The starting design is a 90-residue helical minibinder set against the N-terminal E2 ubiquitin-conjugating enzyme from Bilateria.

Target sequence: MSSKSPSERRLHKELMSLIKEPPPGVTIDTESVQQNLSEWKINIKGFEGTLYEGEDFQLLFKFNNKYPFDSPEVTFIGTNIPVHPHVYSNGHICLSILTEDWSPALSVQSVCLSIASMLSSCREKKRPPDNTIYVKTCNKNPKKTKWWYHDDSV

Starting design: MKKKKKKKKRKKLLKVHLEILDMLLRLIEKKLEKYSKEETKEFRKELKKLEIKAKRKERKSDDNSINPINVQKILKLFLNFVKEEKKKKQ

Predicted complex (target, then binder):
Amino acid sequence: MSSKSPSERRLHKELMSLIKEPPPGVTIDTESVQQNLSEWKINIKGFEGTLYEGEDFQLLFKFNNKYPFDSPEVTFIGTNIPVHPHVYSNGHICLSILTEDWSPALSVQSVCLSIASMLSSCREKKRPPDNTIYVKTCNKNPKKTKWWYHDDSV
Amino acid sequence: MKKKKKKKKRKKLLKVHLEILDMLLRLIEKKLEKYSKEETKEFRKELKKLEIKAKRKERKSDDNSINPINVQKILKLFLNFVKEEKKKKQ
Repeated sequence: MSSKSPSERRLHKELMSLIKEPPPGVTIDTESVQQNLSEWKINIKGFEGTLYEGEDFQLLFKFNNKYPFDSPEVTFIGTNIPVHPHVYSNGHICLSILTEDWSPALSVQSVCLSIASMLSSCREKKRPPDNTIYVKTCNKNPKKTKWWYHDDSV
Repeated sequence: MKKKKKKKKRKKLLKVHLEILDMLLRLIEKKLEKYSKEETKEFRKELKKLEIKAKRKERKSDDNSINPINVQKILKLFLNFVKEEKKKKQ
């Protein structure tokens, strides 16, 4: 019997590549990854000259056993979630390569490069226009009508 | 005055832009290793055009920092190449 699945072999390969050639401003917590290969914590810095200069963010990548044929689940986590038109306040990211445009030809490095580019191109710190509704409906197991009743937030 | 510091910051941002672009191109190059040179010839030609265009815009523009269209455009060009090569093997 094999101790490594094809998904695990792919993830080990990507981990080594990420360590050897990290995208600019991107670092991975290698100790936590070796303890749980299916969940990666990746730190990403805001570049000088961007709206995020001096900020530090953390991404959580979750992989199921069909990776890379299934996309990773990727969210910002922690106390500093970037304010961006494609980033919800709960850390969810609106990026097509994470959903309908995902392909096994992409990688964790591809995703990190895309997110770094997305942050660095931002011209205005705003949440998505549907943020309040999205966070409400996404956080609750849906459709219980609660979004219109999510208090008198003035 | 403060123009010297602003120019230095813009220079650093442009350097990071080029690093992101160069890393993306290296990542794609590694992915292309499983194809022959003939299979990738036209794609590499298009990719080089995009690289040159992106680097020209970086030098030209004062306010435009990173061009996110170039990263997404390059990724989508690569994904389309992969999709088309997969069809040829059917």

All structures and binding outcomes described here come from computation, and none has been measured.

The binder meets the target with its first and third helices. Along the first, Val16, Ile20, Met23, Leu24 and Leu27 form a nonpolar stripe over a target surface that includes Phe47, Pro23, Pro24, Leu113 and Gln109. Binder Lys9, Lys12 and Lys30 pair with target Glu53, Glu48 and Glu21, respectively. On the third helix, Pro68 and Val71 rest on target Ser121 and Ser117, while Phe78, Leu79 and Val82 cover the target loop at Ala105 and Leu106. Every change below is made in the binder.

The first round combines Glu19Tyr with Phe78Pro and is predicted to bind far more weakly than the start. Glu19 only grazes target Pro24, whereas Phe78 lies against Ala105. The variant has no reliable modelled placement, so its contacts cannot be read. Proline removes an aromatic ring and a backbone hydrogen-bond donor within a helix, a plausible cause, though the two changes are not separated.

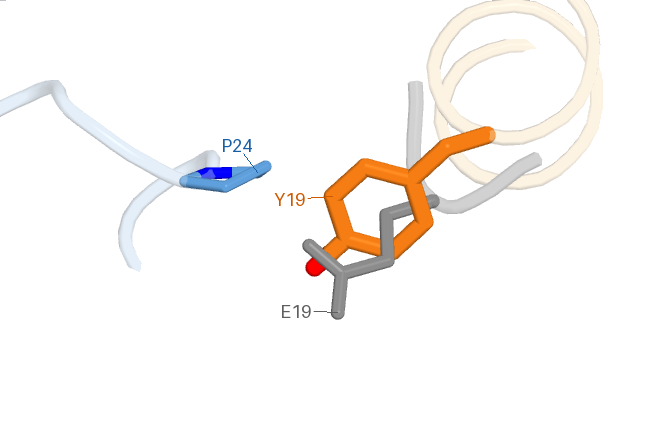
Glu19Tyr beside target Pro24, with the old side chain in gray, the new one in orange and target residues in blue. Throughout, dashed lines are the polar contacts of just the one model drawn; the text counts only contacts that most of the models share.

Asn64Ile leaves predicted affinity about where it was. Neither side chain makes lasting contact with the target from this spot on the third helix, so the added nonpolar surface apparently has nothing to cover.

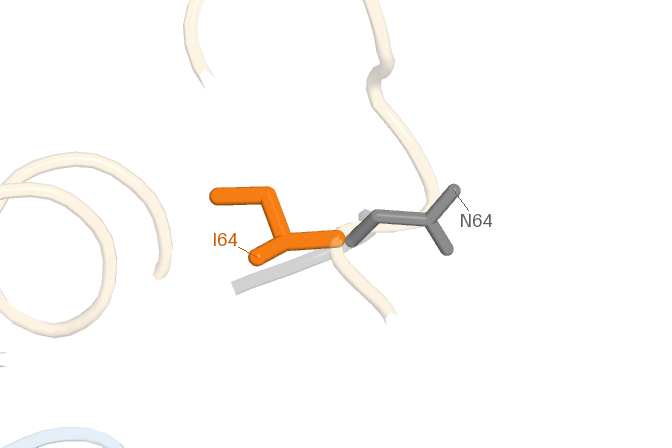
Asn64Ile, with no target residue near enough to draw.

Arg26Tyr with Lys30Trp is expected to reduce affinity sharply. Tyr26 lies against target Glu21 and hydrogen-bonds to it, where Arg26 only brushed it. Trp30, however, gives up the lysine's salt bridge to Glu21 and merely skims target Lys13, and binder Val82 leaves Ala105. Removing two positive charges beside an acidic residue probably costs more than the rings return.

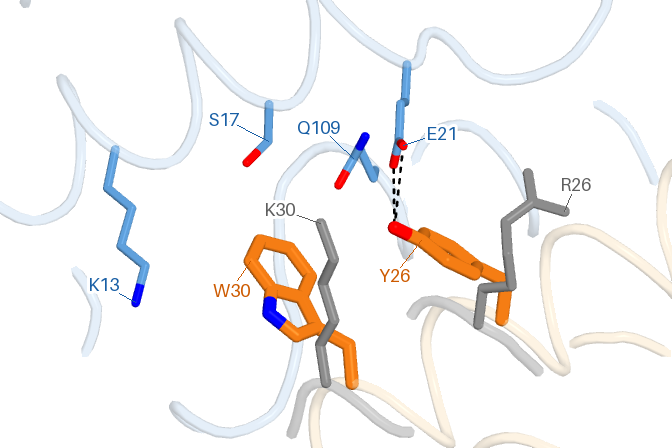
Arg26Tyr and Lys30Trp with target Lys13, Ser17, Glu21 and Gln109.

With Leu79Trp, the binder is predicted to bind much more weakly. Leucine sits against target Leu106, while tryptophan lies on Ser103 instead. Binder Val71, Leu75 and Lys76 pick up contacts, with Leu75 now meeting Leu106. The likely reading is that the bulky indole fits this loop poorly and shifts the helix around it.

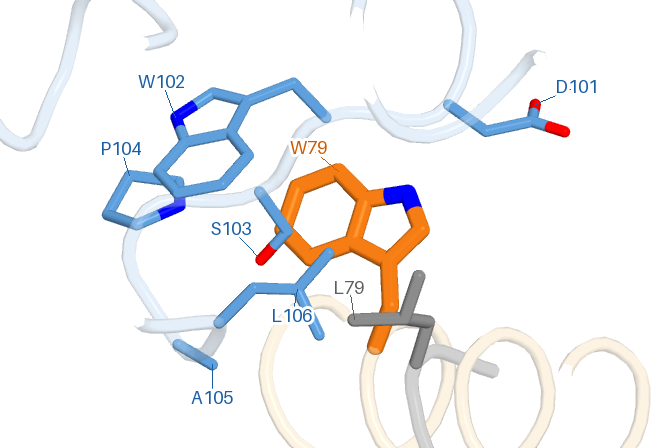
Leu79Trp against the target stretch from Asp101 to Leu106.

Leu24Ser makes little difference to predicted binding. Serine gives up most of the leucine's contact with target Leu113, but binder Val71 gains Leu113 and Ser114, and Gln72 reaches Leu95. Binder Lys31 also no longer sits close to the like-charged target Arg10. These shifts may offset the loss.

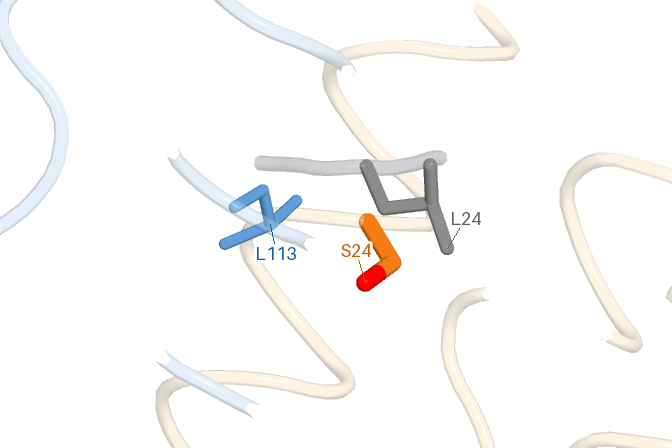
Leu24Ser next to target Leu113.

Ile20Met is expected to enhance affinity. Isoleucine touches target Pro24 and Phe47; methionine keeps both and extends to Leu113, Ala116 and Ser117. Its longer, unbranched side chain seems better able to fill the space between the target's loops and helix. Binder Leu13 gains Phe47 and Thr50, and His17 hydrogen-bonds to Ser120, although the salt bridge from Lys76 to target Asp101 is among the contacts lost. This variant becomes the current lead.

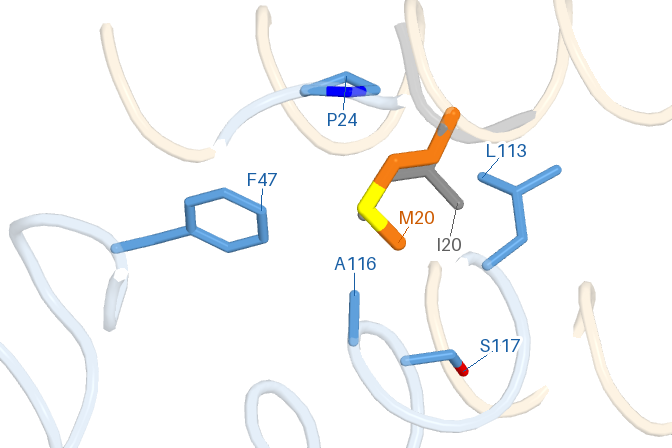
Ile20Met among target Pro24, Phe47, Leu113, Ala116 and Ser117.

Lys8Arg is predicted to bind about as tightly as the current lead. The charge is preserved, and neither residue holds on to the target. Binder Leu13 slips off target Gly49 without evident cost.

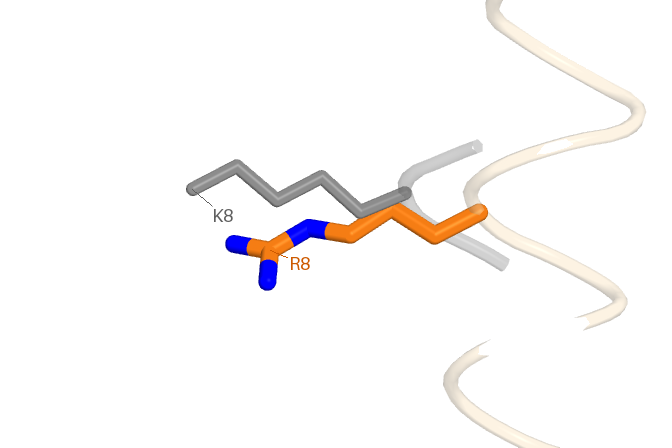
Lys8Arg, with no target residue within drawing range.

The next round pairs Arg26Ala with Ile69Val and is expected to reduce affinity. In the current lead, Arg26 forms a salt bridge with target Glu21, which alanine cannot make. Position 69 only grazes Ser117 with either side chain. Binder Met23 also loses Glu21 and Gln109, and Leu13 loses Phe47. The missing charge pair is the likelier cause, though neither change is tested alone.

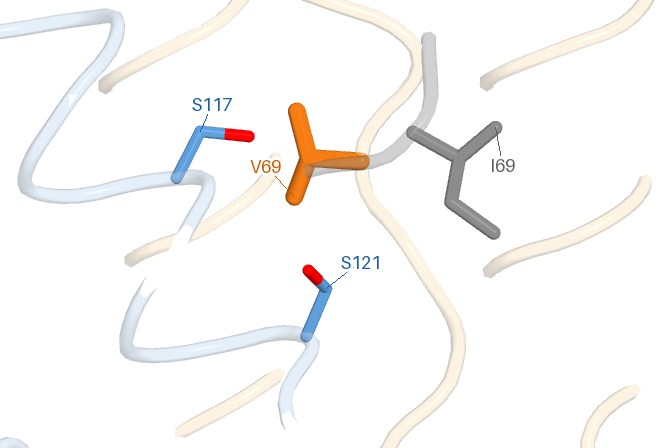
Ile69Val near target Ser117 and Ser121.

For Glu19Lys, predicted affinity is essentially unchanged. Both residues make only glancing contact with target Pro24, and tolerance of a reversed charge suggests that this position lies at the margin of the interface.

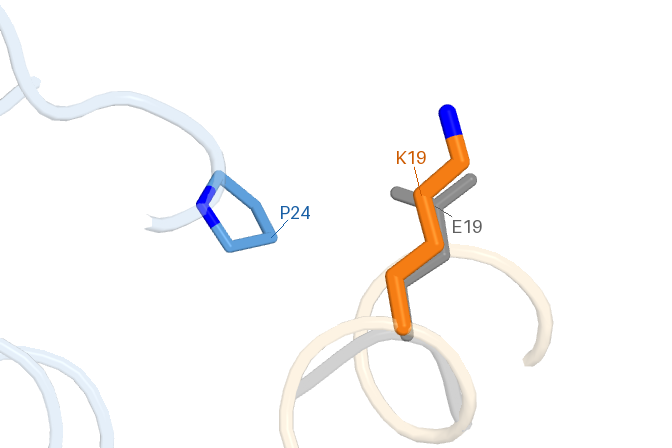
Glu19Lys alongside target Pro24.

Glu19Leu together with Val71Ala is predicted to bind far more weakly. Leu19 remains as marginal to target Pro24 as the glutamate. Ala71 makes a backbone hydrogen bond to Ser117 but loses the valine's packing there. Despite new contacts from binder Lys31, Leu75 and Lys76, Leu13 comes off Phe47 and Thr50, and His17 loses its bond to Ser120. Since position 19 accepts lysine, suspicion falls on the smaller side chain at 71, but leucine at 19 is not cleared.

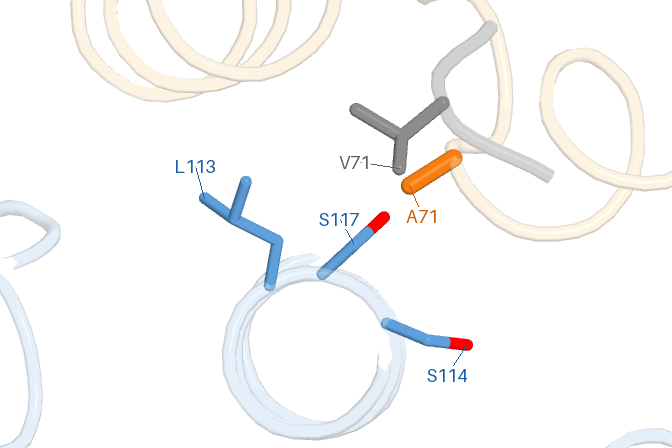
Val71Ala facing target Leu113, Ser114 and Ser117.

Leu24Ser returns with Leu75Gly, and the pair is expected to reduce affinity greatly. Ser24 again barely reaches target Leu113, and glycine removes the light contacts of Leu75 with Leu106, Ser110 and Ser114. Binder Leu13 and His17 lose the same partners as in the previous round. Leu24Ser alone is tolerated in the starting design, so glycine may be weakening the helix, or losing both leucines may leave too large a gap.

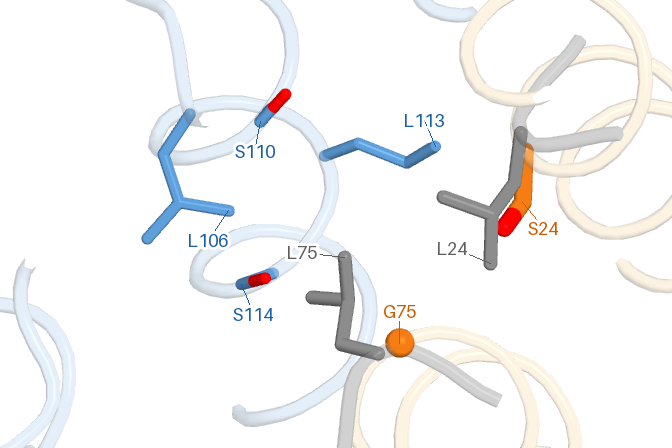
Leu24Ser and Leu75Gly with target Leu106, Ser110, Leu113 and Ser114.

Lys37Glu with Pro68Phe is predicted to bind much more tightly. Position 37, on the second helix, has no stable target contact before or after. Where Pro68 only rests on target Ser121, Phe68 lies against Leu95, Ser117 and Met118, with backbone hydrogen bonds to Ser117 and Ser121. The ring covers nonpolar surface, and replacing proline frees a backbone amide. Binder His17 and Leu27 gain packing on Ser120 and Ser110, while Leu13 loses Phe47 and Gly49, and Met20 loses Leu113. The contacts point to Phe68, although a contribution from Glu37 cannot be excluded. Both changes join Met20 in the current lead.

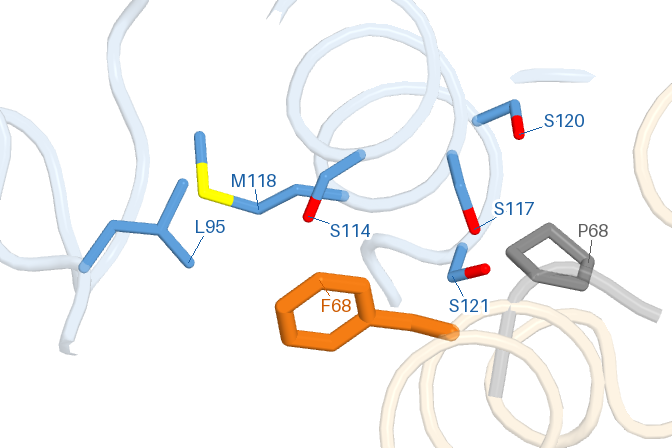
Pro68Phe with target Leu95, Ser114, Ser117, Met118, Ser120 and Ser121.

Lys12Ser has no appreciable effect on predicted affinity. The salt bridge to target Glu48 disappears and serine makes no replacement contact, which suggests that this peripheral pair contributes little.

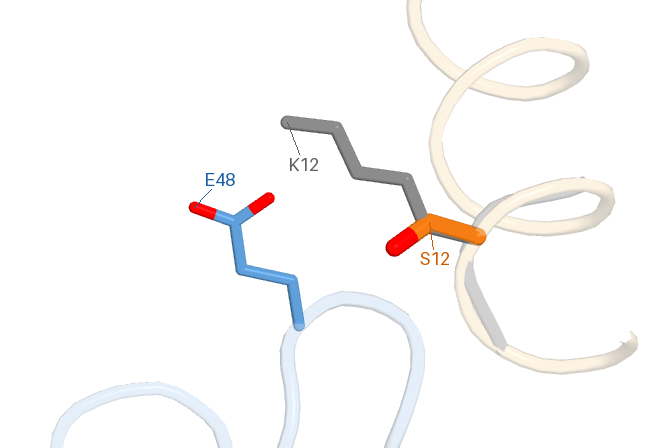
Lys12Ser opposite target Glu48.

Met23Leu is expected to bind much like the current lead. Leucine keeps target Glu21, Pro23 and Leu113 but lets go of Pro22 and Gln109. Binder Val16 gains Pro24, while His17 stops packing against Ser120. The methionine's extra reach appears dispensable here.

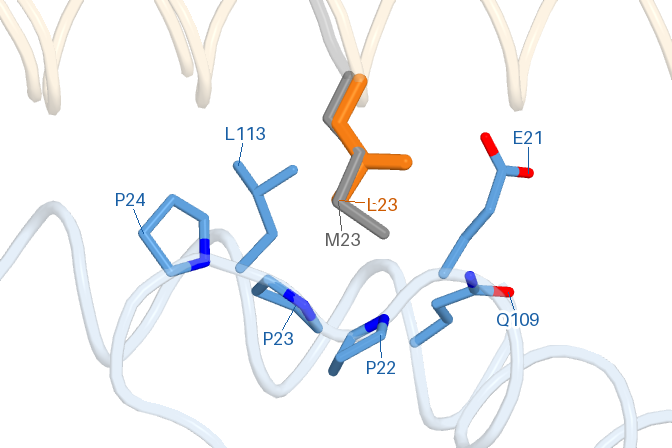
Met23Leu beside target Glu21 through Pro24, Gln109 and Leu113.

With Ser65Asp, predicted binding holds level. Serine already lies against target Arg123, and aspartate keeps that contact while adding a salt bridge. The cost of stripping water from the charges may cancel the benefit, and binder Asp63 already pairs with this arginine.

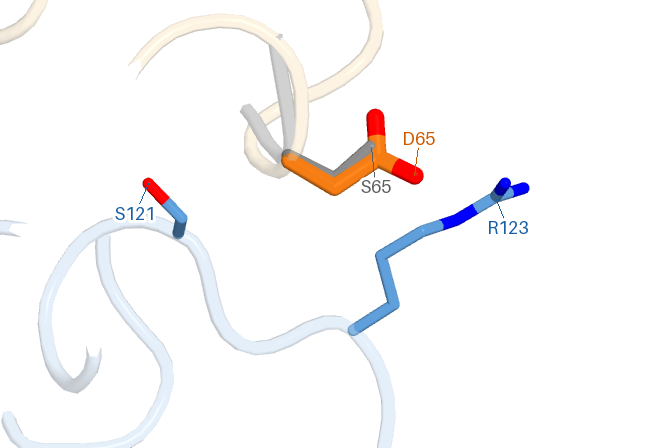
Ser65Asp near target Ser121 and Arg123.

Met23Thr likewise leaves expected affinity about the same. Threonine retains only target Leu113 from the methionine's broad footprint. Binder His17 loses its packing on Ser120, and Arg26 loses its salt bridge to Glu21. The contacts do not explain why so much can go at so little cost, and the result cautions against blaming that salt bridge alone for the outcome of Arg26Ala with Ile69Val.

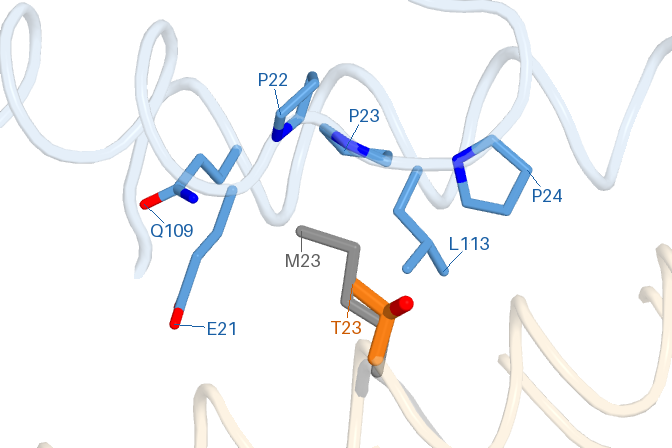
Met23Thr with target Glu21 through Pro24, Gln109 and Leu113.

The best design overall carries Ile20Met, Lys37Glu and Pro68Phe. It is predicted to bind far more tightly than the start, with a confidently modelled interface.

Final design: MKKKKKKKKRKKLLKVHLEMLDMLLRLIEKKLEKYSEEETKEFRKELKKLEIKAKRKERKSDDNSINFINVQKILKLFLNFVKEEKKKKQ

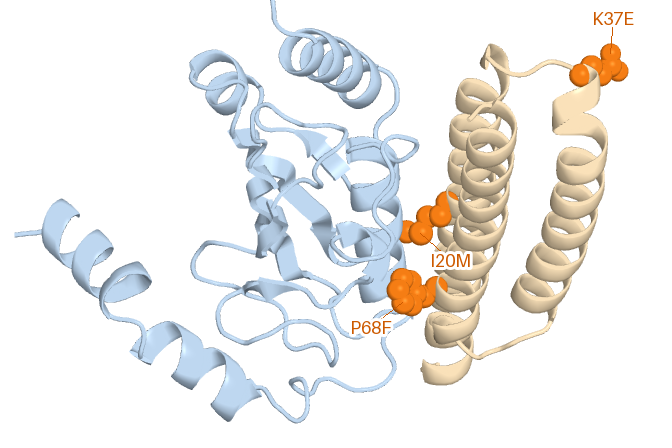
The whole final complex, with the target in pale blue, the binder in pale orange and side chains that differ from the start as orange spheres.

On this target, the predictions favor nonpolar side chains fitted to both flanks of the helix that carries Ser117. At binder position 20, they prefer flexible methionine to isoleucine, reaching from target Pro24 and Phe47 to Ala116 and Ser117. At 68, they favor phenylalanine over proline, covering target Leu95 and Met118 with the backbone free to hydrogen-bond, though this is seen only together with Glu37. Leucine suits 79, against target Leu106. Val71, Leu75 and Phe78 are worth keeping, as is positive charge at 26 and 30 near target Glu21, but the evidence for all of these comes from paired changes.

The predictions allow more freedom at binder positions 8, 12, 19, 23, 24, 64 and 65, where the single substitutions tried are neutral, and adding or removing a salt bridge at the edge matters little. They argue against tryptophan at 79 and, less directly, against aromatic rings replacing both charges near target Glu21, alanine at 71, and glycine or proline in the body of the third helix.